Interviewer: The target is 5-carboxymethyl-2-hydroxymuconate isomerase from Paraglaciecola: MPHCIIEYSKTLENKLSIKELVSLVHGSVFASELFDESSIKTRAIEFTHYQTGLSDSPFIHITLKILQGRDHQQKKDLTKLVSDKVSEFLQPPVSLTIEVVDIEKVSYKKRVIE

The starting antibody Fv, numbered sequentially along each chain, is: VH: QVQLVQSGAEVKKPGASVKVSCKASGYNFKYYDLNWVRQAPGQGLEWMGWIYAFLGKTNYAQKVQGRVTMTADTSTSTAYMDLRSLRSDDTAVYYCARSRVFINGVYIRGLNVWGQGTTVTVSS VL: DIVMTQTPLSLSVTPGQPASISCKSSQSLVDSDGDTYFYWYLQKPGQPPQLLIYEVSKRASGVPDRFSGSGSGTDFTLKISRVEAEDVGIYYCMQNLQLPYTFGQGTKVEIK

Computed backbone of the complex, before any changes:
């Protein structure tokens, strides 16, 4: 049920492993103790065309889509943990941003097809 | 019942190496940072570095860079700190400690659970 | 490296009396979101350090309310409203805003 979406500047592929970034975000979200690991889905998509402020520094933006019902402190702590873990692996310059987005419970469906 | 249990005391000669183990239980070892901190006799605490077990990524304090290797075995939930080319001023109690964890639903970024310590004595 | 400076380095206290320990950092410990990465630890005789206070003023689980932390930016204080025999040990401040993580020199608290 958590959907963790990493949007990033393609030029970062020369400086870091995107596979490791995906794993790091995935493990960090699990470490929040808010979710079963089997429910976490983490992925990344690159952007080749972007502009960031005055310097065009590369970016990483992480959207954590979670079922509604967590309070503000839980959401703040979740973003803080993910930020702490990810930032340790980054070489400057890079803009790192993280947000939580509620998934509306009544319009969300999950099925595992085996 | 989160626990970090360390290996026993070691006596070494200058120039030797020591490998201290830290076995974790009560949490999912691979998704958390494990830090090593040492304390020379009668001295304060000195952070040596950390390892993120899942990726094998490390960060070492400058003072021990080049002499230390931190590793982790996720199958046994055990971290290791290997310090080489020992000197008499490496005599210390070595602690493992985890950080960046949730405790009772509260995110605590600091060093929150510590091992019992491992005394390493370097003498001729 | 961020230097953490504690005062006093030793403190002898009559049981039931207050104690106060100061810690100064060489630079602000506040991040871009306004959070302050400052901690107090107690190392009782023969034991590993244990977390007392996180984020300046928040007591760790199981820490008595006679312990309080305060401060901002670069200046921090730990107060013990009534010192008890079990409070004996060495108190350390610590920062983890940035690597390397650094500790103060320690303040030894004794009962006289």
């Amino acid at each position: 049920m958590p959907h963790c979406i990493i949007e990033y500047s393609k030029t970062l592929e020369n400086k870091l492993s995107i596979k490791e970034l995906v794993s790091l975000v995935h493990g960090s979200v699990f470490a929040s103790e808010l979710f079963d690991e089997s429910s976490i889905k983490t992925r990344a998509i690159e952007f080749t065309h972007y502009q960031t402020g005055l310097s065009d520094s590369p970016f990483i933006h992480i959207t954590l889509k979670i079922l509604q019902g967590r309070d503000h402190q839980q959401k703040k702590d979740l973003t803080k943990l993910v930020s702490d873990k990810v930032s340790e692996f980054l070489q400057p310059p890079v803009s790192l941003t993280i947000e939580v987005v509620d998934i509306e419970k009544v319009s969300y469906k999950k099925r595992v097809i085996e | 019942q989160v626990q970090l249990v360390q290996s026993g005391a070691e006596v070494k000669k200058p120039g030797a190496s020591v490998k201290v183990s830290c076995k974790a239980s009560g949490y999912n070892f691979k998704y958390y940072d494990l830090n090593w901190v040492r304390q020379a006799p009668g001295q304060g605490l000195e952070w040596m570095g950390w390892i993120y077990a899942f990726l094998g990524k490390t960060n070492y304090a400058q003072k021990v860079q080049g002499r230390v290797t931190m590793t982790a075995d996720t199958s046994t939930s055990t971290a290791y700190m290997d310090l080489r080319s020992l000197r008499s001023d490496d005599t210390a109690v070595y602690y493992c400690a985890r950080s960046r964890v949730f405790i009772n639903g509260v995110y605590i970024r600091g060093l929150n659970v510590w091992g019992q310590g491992t005394t390493v004595t370097v003498s001729s | 490296d961020i230097v953490m400076t504690q005062t006093p380095l030793s403190l002898s206290v009559t049981p039931g009396q207050p104690a106060s320990i100061s810690c100064k950092s060489s630079q602000s410990l506040v991040d871009s979101d306004g959070d302050t990465y400052f901690y107090w630890y107690l190392q009782k005789p023969g034991q590993p350090p244990q977390l007392l206070i996180y984020e300046v003023s928040k007591r760790a689980s199981g820490v008595p309310d006679r312990f309080s932390g305060s401060g901002s930016g670069t200046d921090f204080t730990l107060k013990i409203s009534r010192v008890e025999a079990e409070d004996v040990g060495i108190y350390y401040c610590m920062q983890n805003l940035q690597l390397p993580y650094t500790f103060g020199q320690g303040t030894k608290v004794e009962i006289k």

Designer: All structures and binding outcomes here are computed, not measured.

Interviewer: Could aspartate in place of heavy-chain Phe102, with glutamate in place of heavy-chain Tyr107, give a tighter hold?

Designer: No, the predicted hold is looser. Both CDR-H3 rings lie against target Asp77 and Leu81. The aspartate loses steady contact, and the glutamate keeps only Leu81. Acids probably suit this partly greasy, partly acidic patch poorly.

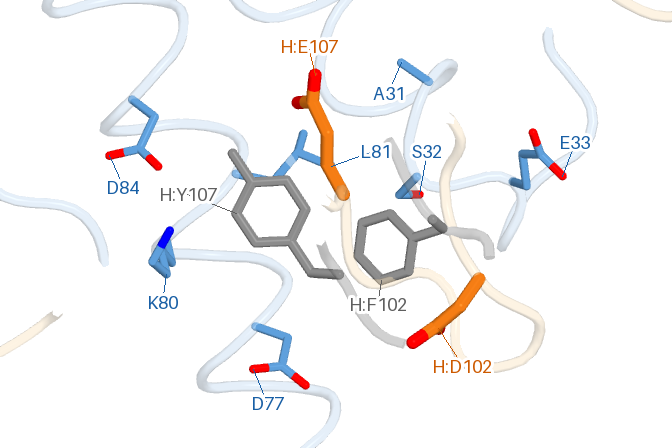
Heavy-chain Asp102 and Glu107 near target Asp77, Leu81 and Asp84, with old side chains gray, new ones orange and target residues blue. Dashes in these pictures mark polar contacts in a single prediction; some don't hold up in repeat predictions, and the text doesn't count them.

Interviewer: Does asparagine in place of heavy-chain Asp33, with methionine in place of heavy-chain Phe102, leave binding intact?

Designer: Yes, and predicted binding improves, so this becomes the working design. Asparagine gives up a salt bridge to target Lys85, but methionine reaches target Leu34 and Leu78 as well as Leu81. Its flexibility may suit those leucines, though either mutation could be responsible.

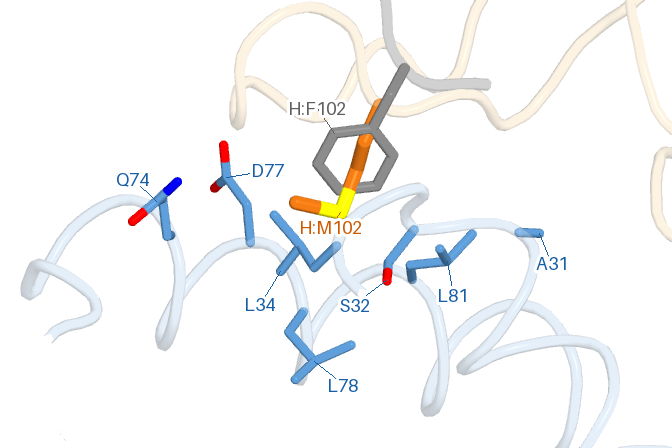
Methionine in place of heavy-chain Phe102, beside target Leu34, Leu78 and Leu81.

Interviewer: Could arginine in place of heavy-chain Tyr32, with leucine in place of light-chain Tyr37, weaken the interaction?

Designer: Unlikely; it should stay similar, and neither is kept. Arginine retains the contacts with target Ala31 and turns a hydrogen bond to target Glu33 into a salt bridge, without net benefit. The light-chain tyrosine only grazes the target, leaving little to lose.

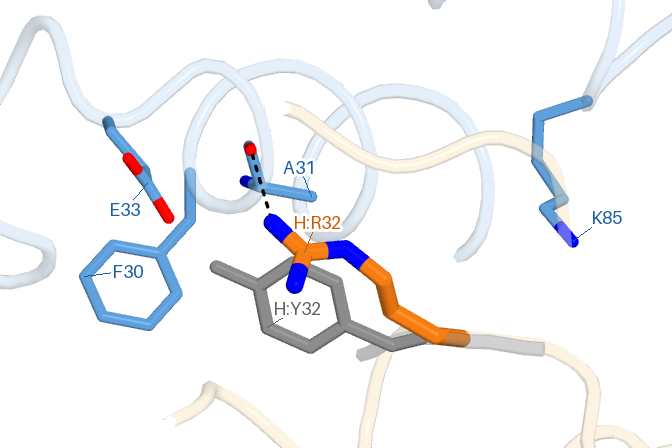
Arginine in place of heavy-chain Tyr32, near target Ala31 and Glu33.

Interviewer: Is binding preserved, improved or reduced with aspartate in place of heavy-chain Asn33 and lysine in place of heavy-chain Tyr107?

Designer: Greatly reduced, by prediction, and the pose shifts. Aspartate regains target Lys85 but sits near the like charge of target Glu88. Lysine loses all the tyrosine's packing and hydrogen bonds along the target helix from Asp77 to Asp84.

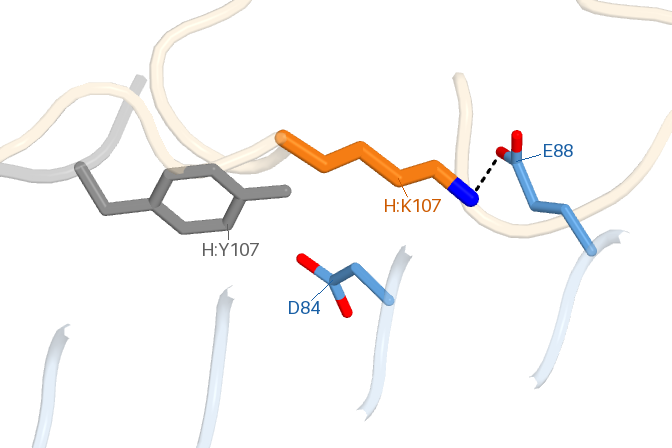
Lysine in place of heavy-chain Tyr107, with target Asp84 and Glu88 and the old binder laid onto the new pose.

Interviewer: Could glutamine in place of heavy-chain Tyr52, with leucine in place of heavy-chain Met102, tighten the hold?

Designer: No, the modelled hold is far looser. Glutamine trades packing against target Leu24 and Phe89 for a hydrogen bond to target Glu88, while the branched leucine misses target Leu34 and Leu78. Losing nonpolar contact at two sites is the likely cost.

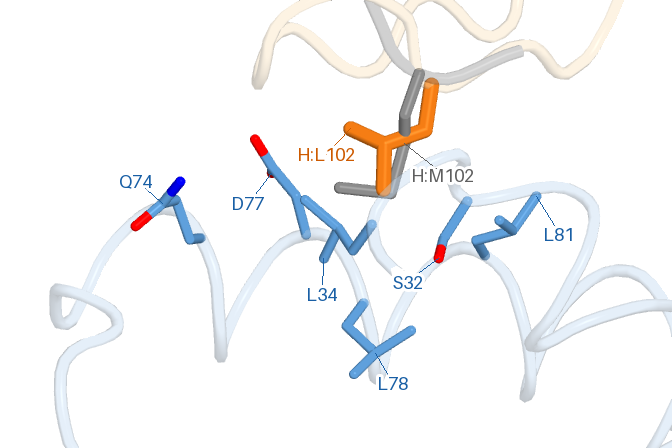
Leucine in place of heavy-chain Met102, with target Leu34, Leu78 and Leu81.

Interviewer: Does binding survive phenylalanine in place of heavy-chain Tyr31 and threonine in place of heavy-chain Leu55?

Designer: It is predicted to suffer. Phenylalanine keeps the ring contacts but lacks the hydroxyl that bonds to target Glu37. The smaller threonine no longer rests on target Leu24. Either loss could matter.

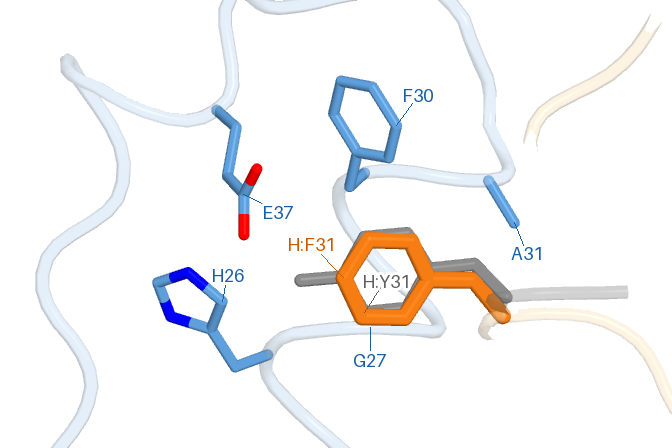
Phenylalanine in place of heavy-chain Tyr31, near target Gly27, Phe30 and Glu37.

Interviewer: Could asparagine in place of heavy-chain Tyr31, with valine in place of heavy-chain Trp50, weaken the interaction?

Designer: Yes, it likely weakens it greatly, and no reliable pose emerges. In the working design, the tyrosine covers target Gly27 and Phe30, and the tryptophan covers target Glu88 and Phe89. Smaller side chains presumably cannot fill those spaces.

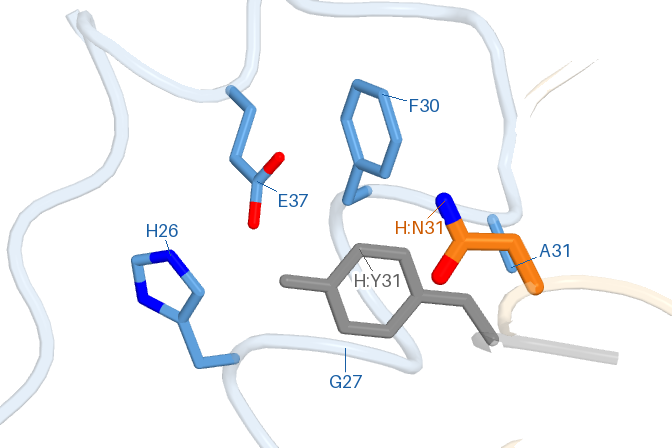
Asparagine in place of heavy-chain Tyr31, with target Gly27, Phe30 and Glu37.

Interviewer: How does binding fare with histidine in place of heavy-chain Tyr32 and glutamate in place of light-chain Leu99?

Designer: It improves in the prediction, and both join the working design. Histidine still touches target Ala31 but drops two hydrogen bonds, and the glutamate approaches target Glu88, a like charge. Those contacts don't explain the gain, although heavy-chain Phe54 newly meets target Leu24 and heavy-chain Lys57 bonds to the target backbone.

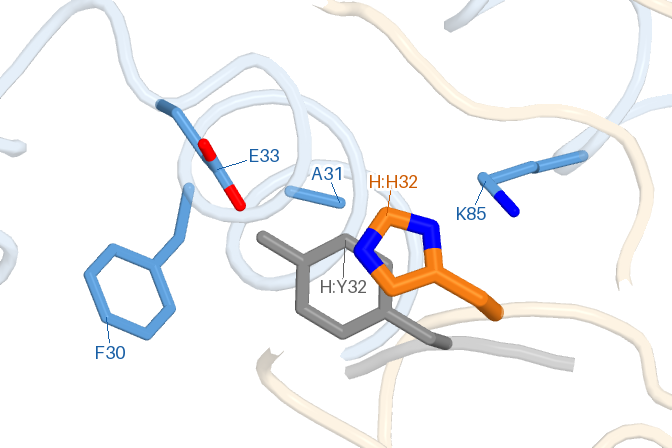
Histidine in place of heavy-chain Tyr32, near target Ala31 and Glu33.

Interviewer: Could the hold tighten with heavy-chain proline in place of Asn28, lysine in place of Tyr31 and tryptophan in place of Leu55, plus serine in place of light-chain Asp35?

Designer: No, a far looser hold is expected, with no dependable pose. The mutant removes the ring over target Phe30 and the salt bridges to target Lys76 and Lys80. It may also crowd target Leu24, but the causes cannot be separated.

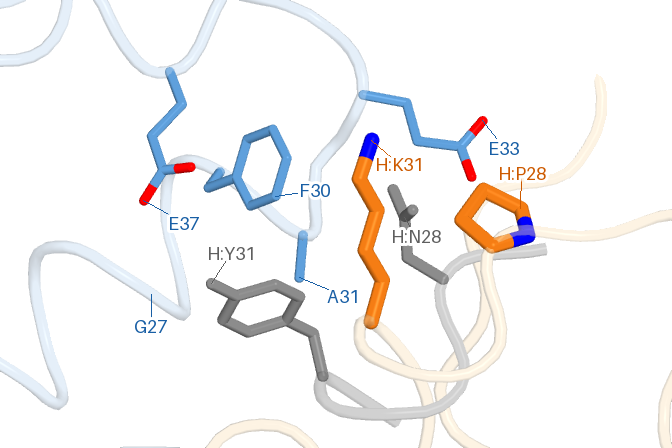
Heavy-chain Pro28 and Lys31, with target Gly27, Phe30 and Glu37.

Interviewer: Does tyrosine in place of heavy-chain Arg109, with glutamine in place of light-chain Glu99, leave binding intact?

Designer: No, it impairs predicted binding. Tyrosine leans on target Lys80 but forfeits arginine's salt bridge to target Asp84. Glutamine removes the like charge beside target Glu88, apparently without making up the difference.

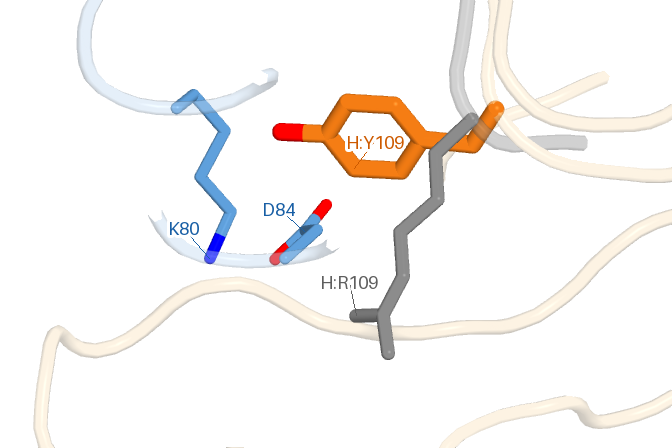
Tyrosine in place of heavy-chain Arg109, beside target Lys80 and Asp84.

Interviewer: Could the interaction weaken with heavy-chain leucine in place of Phe54, phenylalanine in place of Met102 and glycine in place of Tyr107, plus asparagine in place of light-chain Asp35?

Designer: Yes, severely, the prediction suggests, and it yields no trustworthy pose. Glycine has no side chain to lay along the target helix, and asparagine cannot form salt bridges with target Lys76 and Lys80. The other two mutations reshape nonpolar contacts and may contribute.

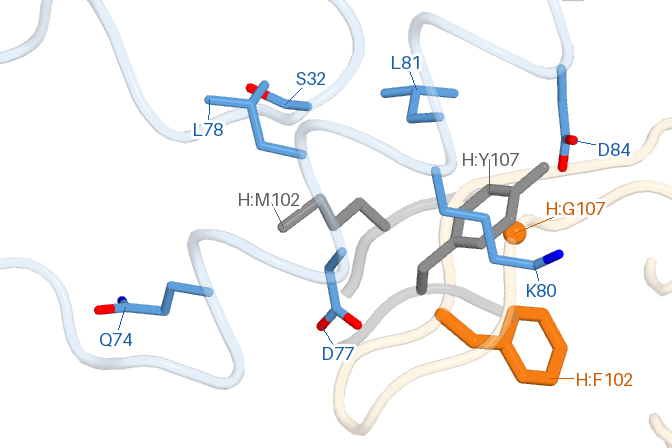
Heavy-chain Phe102 and Gly107, with target Asp77, Leu81 and Asp84.

Interviewer: What happens with heavy-chain threonine in place of Asn28, glycine in place of Arg100 and alanine in place of Val101, plus tyrosine in place of light-chain Ala60?

Designer: Predicted binding improves, and all four enter the working design. Glycine surrenders the salt bridge to target Glu88, and neither the new alanine nor the new tyrosine makes steady contact. However, the pose shifts: threonine settles against target Phe30, heavy-chain Tyr31 regains target Glu37, and heavy-chain Asn33 bonds to target Glu88. A trimmer CDR-H3 may allow this reseating.

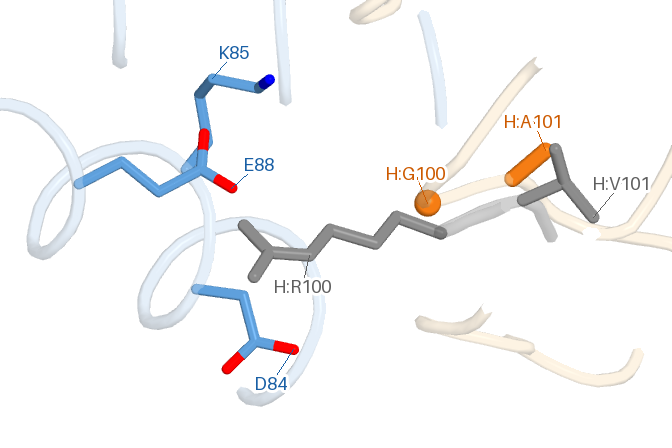
Heavy-chain Gly100 and Ala101, near target Asp84, Lys85 and Glu88.

Interviewer: Could aspartate in place of light-chain Tyr37, with isoleucine in place of light-chain Leu97, tighten the hold?

Designer: No, the computed hold stays similar, so neither is kept. Both positions have little or no target contact before or after. Target Lys80 exchanges light-chain Glu55 for light-chain Asp31 as a partner, plausibly an even trade.

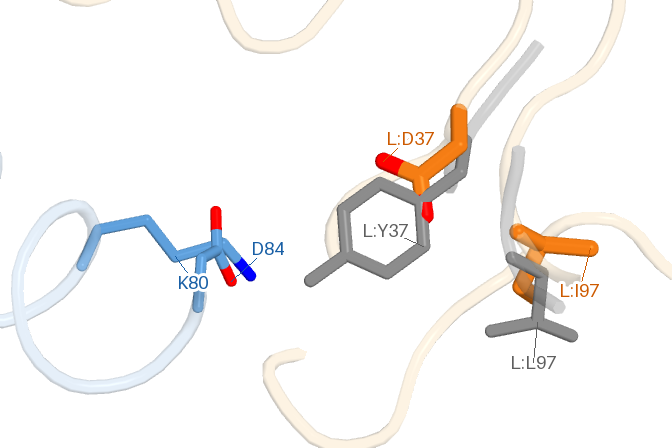
Light-chain Asp37 and Ile97, with target Lys80 and Asp84.

Interviewer: Does asparagine in place of heavy-chain Tyr107, with leucine in place of light-chain Asp35, leave binding intact?

Designer: No, modelled binding falls sharply. Asparagine keeps the hydrogen bond to target Asp84 but loses most of the ring's packing. Leucine touches target Lys80 without pairing with its charge. Keeping half of each role seems insufficient.

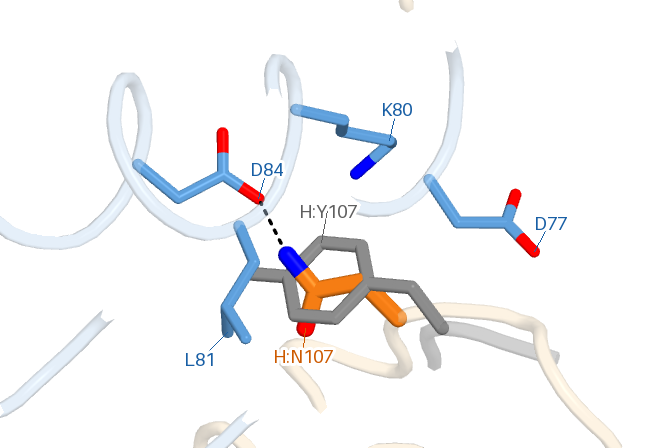
Asparagine in place of heavy-chain Tyr107, near target Leu81 and Asp84.

Interviewer: Could leucine in place of heavy-chain Tyr107, with phenylalanine in place of heavy-chain Arg109, weaken the interaction?

Designer: Yes, it likely does. Both lie against the target helix, but target Asp84 loses its hydrogen bond and its salt bridge. Packing alone probably leaves that carboxylate unsatisfied.

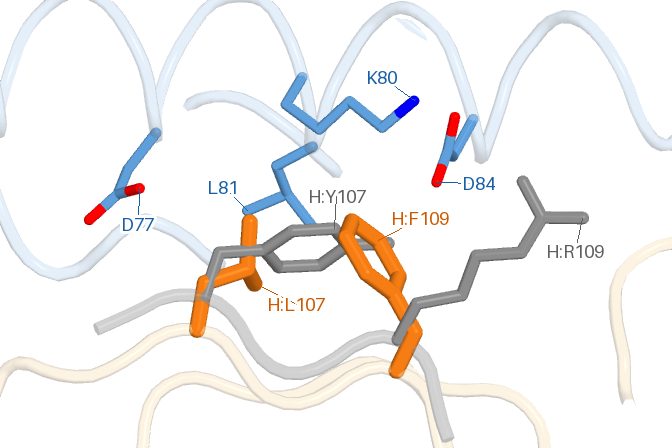
Heavy-chain Leu107 and Phe109, beside target Lys80, Leu81 and Asp84.

Interviewer: Is binding preserved, improved or reduced with valine in place of heavy-chain Phe54 and arginine in place of heavy-chain Tyr107?

Designer: Reduced, according to the prediction. Valine, like the phenylalanine, merely brushes target Ser23. Arginine touches only target Lys80, abandoning target Asp77, Leu81 and Asp84, which makes it the likelier cause.

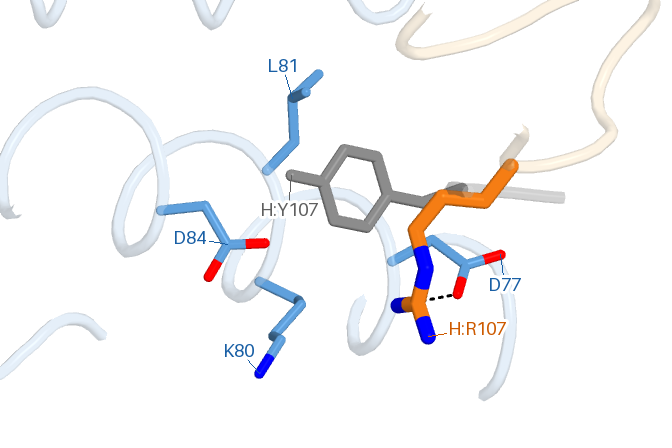
Arginine in place of heavy-chain Tyr107, with target Asp77, Lys80, Leu81 and Asp84.

Interviewer: Which design comes out best overall?

Designer: The one carrying heavy-chain Thr28, His32, Asn33, Gly100, Ala101 and Met102 with light-chain Tyr60 and Glu99. It is predicted to bind far better than the start, with a confidently modelled interface: VH: QVQLVQSGAEVKKPGASVKVSCKASGYTFKYHNLNWVRQAPGQGLEWMGWIYAFLGKTNYAQKVQGRVTMTADTSTSTAYMDLRSLRSDDTAVYYCARSGAMINGVYIRGLNVWGQGTTVTVSS VL: DIVMTQTPLSLSVTPGQPASISCKSSQSLVDSDGDTYFYWYLQKPGQPPQLLIYEVSKRYSGVPDRFSGSGSGTDFTLKISRVEAEDVGIYYCMQNLQEPYTFGQGTKVEIK

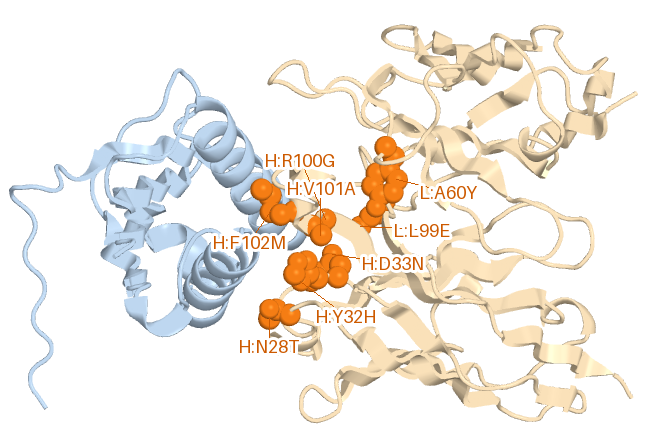
The final complex, target pale blue and binder pale orange, with side chains that differ from the start as orange spheres.

Interviewer: What does this target want from a binder?

Designer: The predictions favor broad side chains lying across its helices, with polar partners alongside. Heavy-chain Tyr107 stands out, covering target Asp77, Lys80 and Leu81 while bonding to Asp84; every mutant replacing it fares worse, though always with other mutations present. Heavy-chain Tyr31 suits target Phe30 and Glu37. Heavy-chain Trp50, Tyr52 and Leu55 cover the patch around target Leu24 and Phe89, and flexible heavy-chain Met102 suits target Leu81.

The favored charges are positive at heavy-chain 109 for target Asp84 and negative at light-chain 35 for target Lys80, with neutral heavy-chain Asn33 bonding to both target Lys85 and Glu88. The predictions argue against shrinking the central rings, charging heavy-chain 102 or 107, and assuming that every extra salt bridge helps.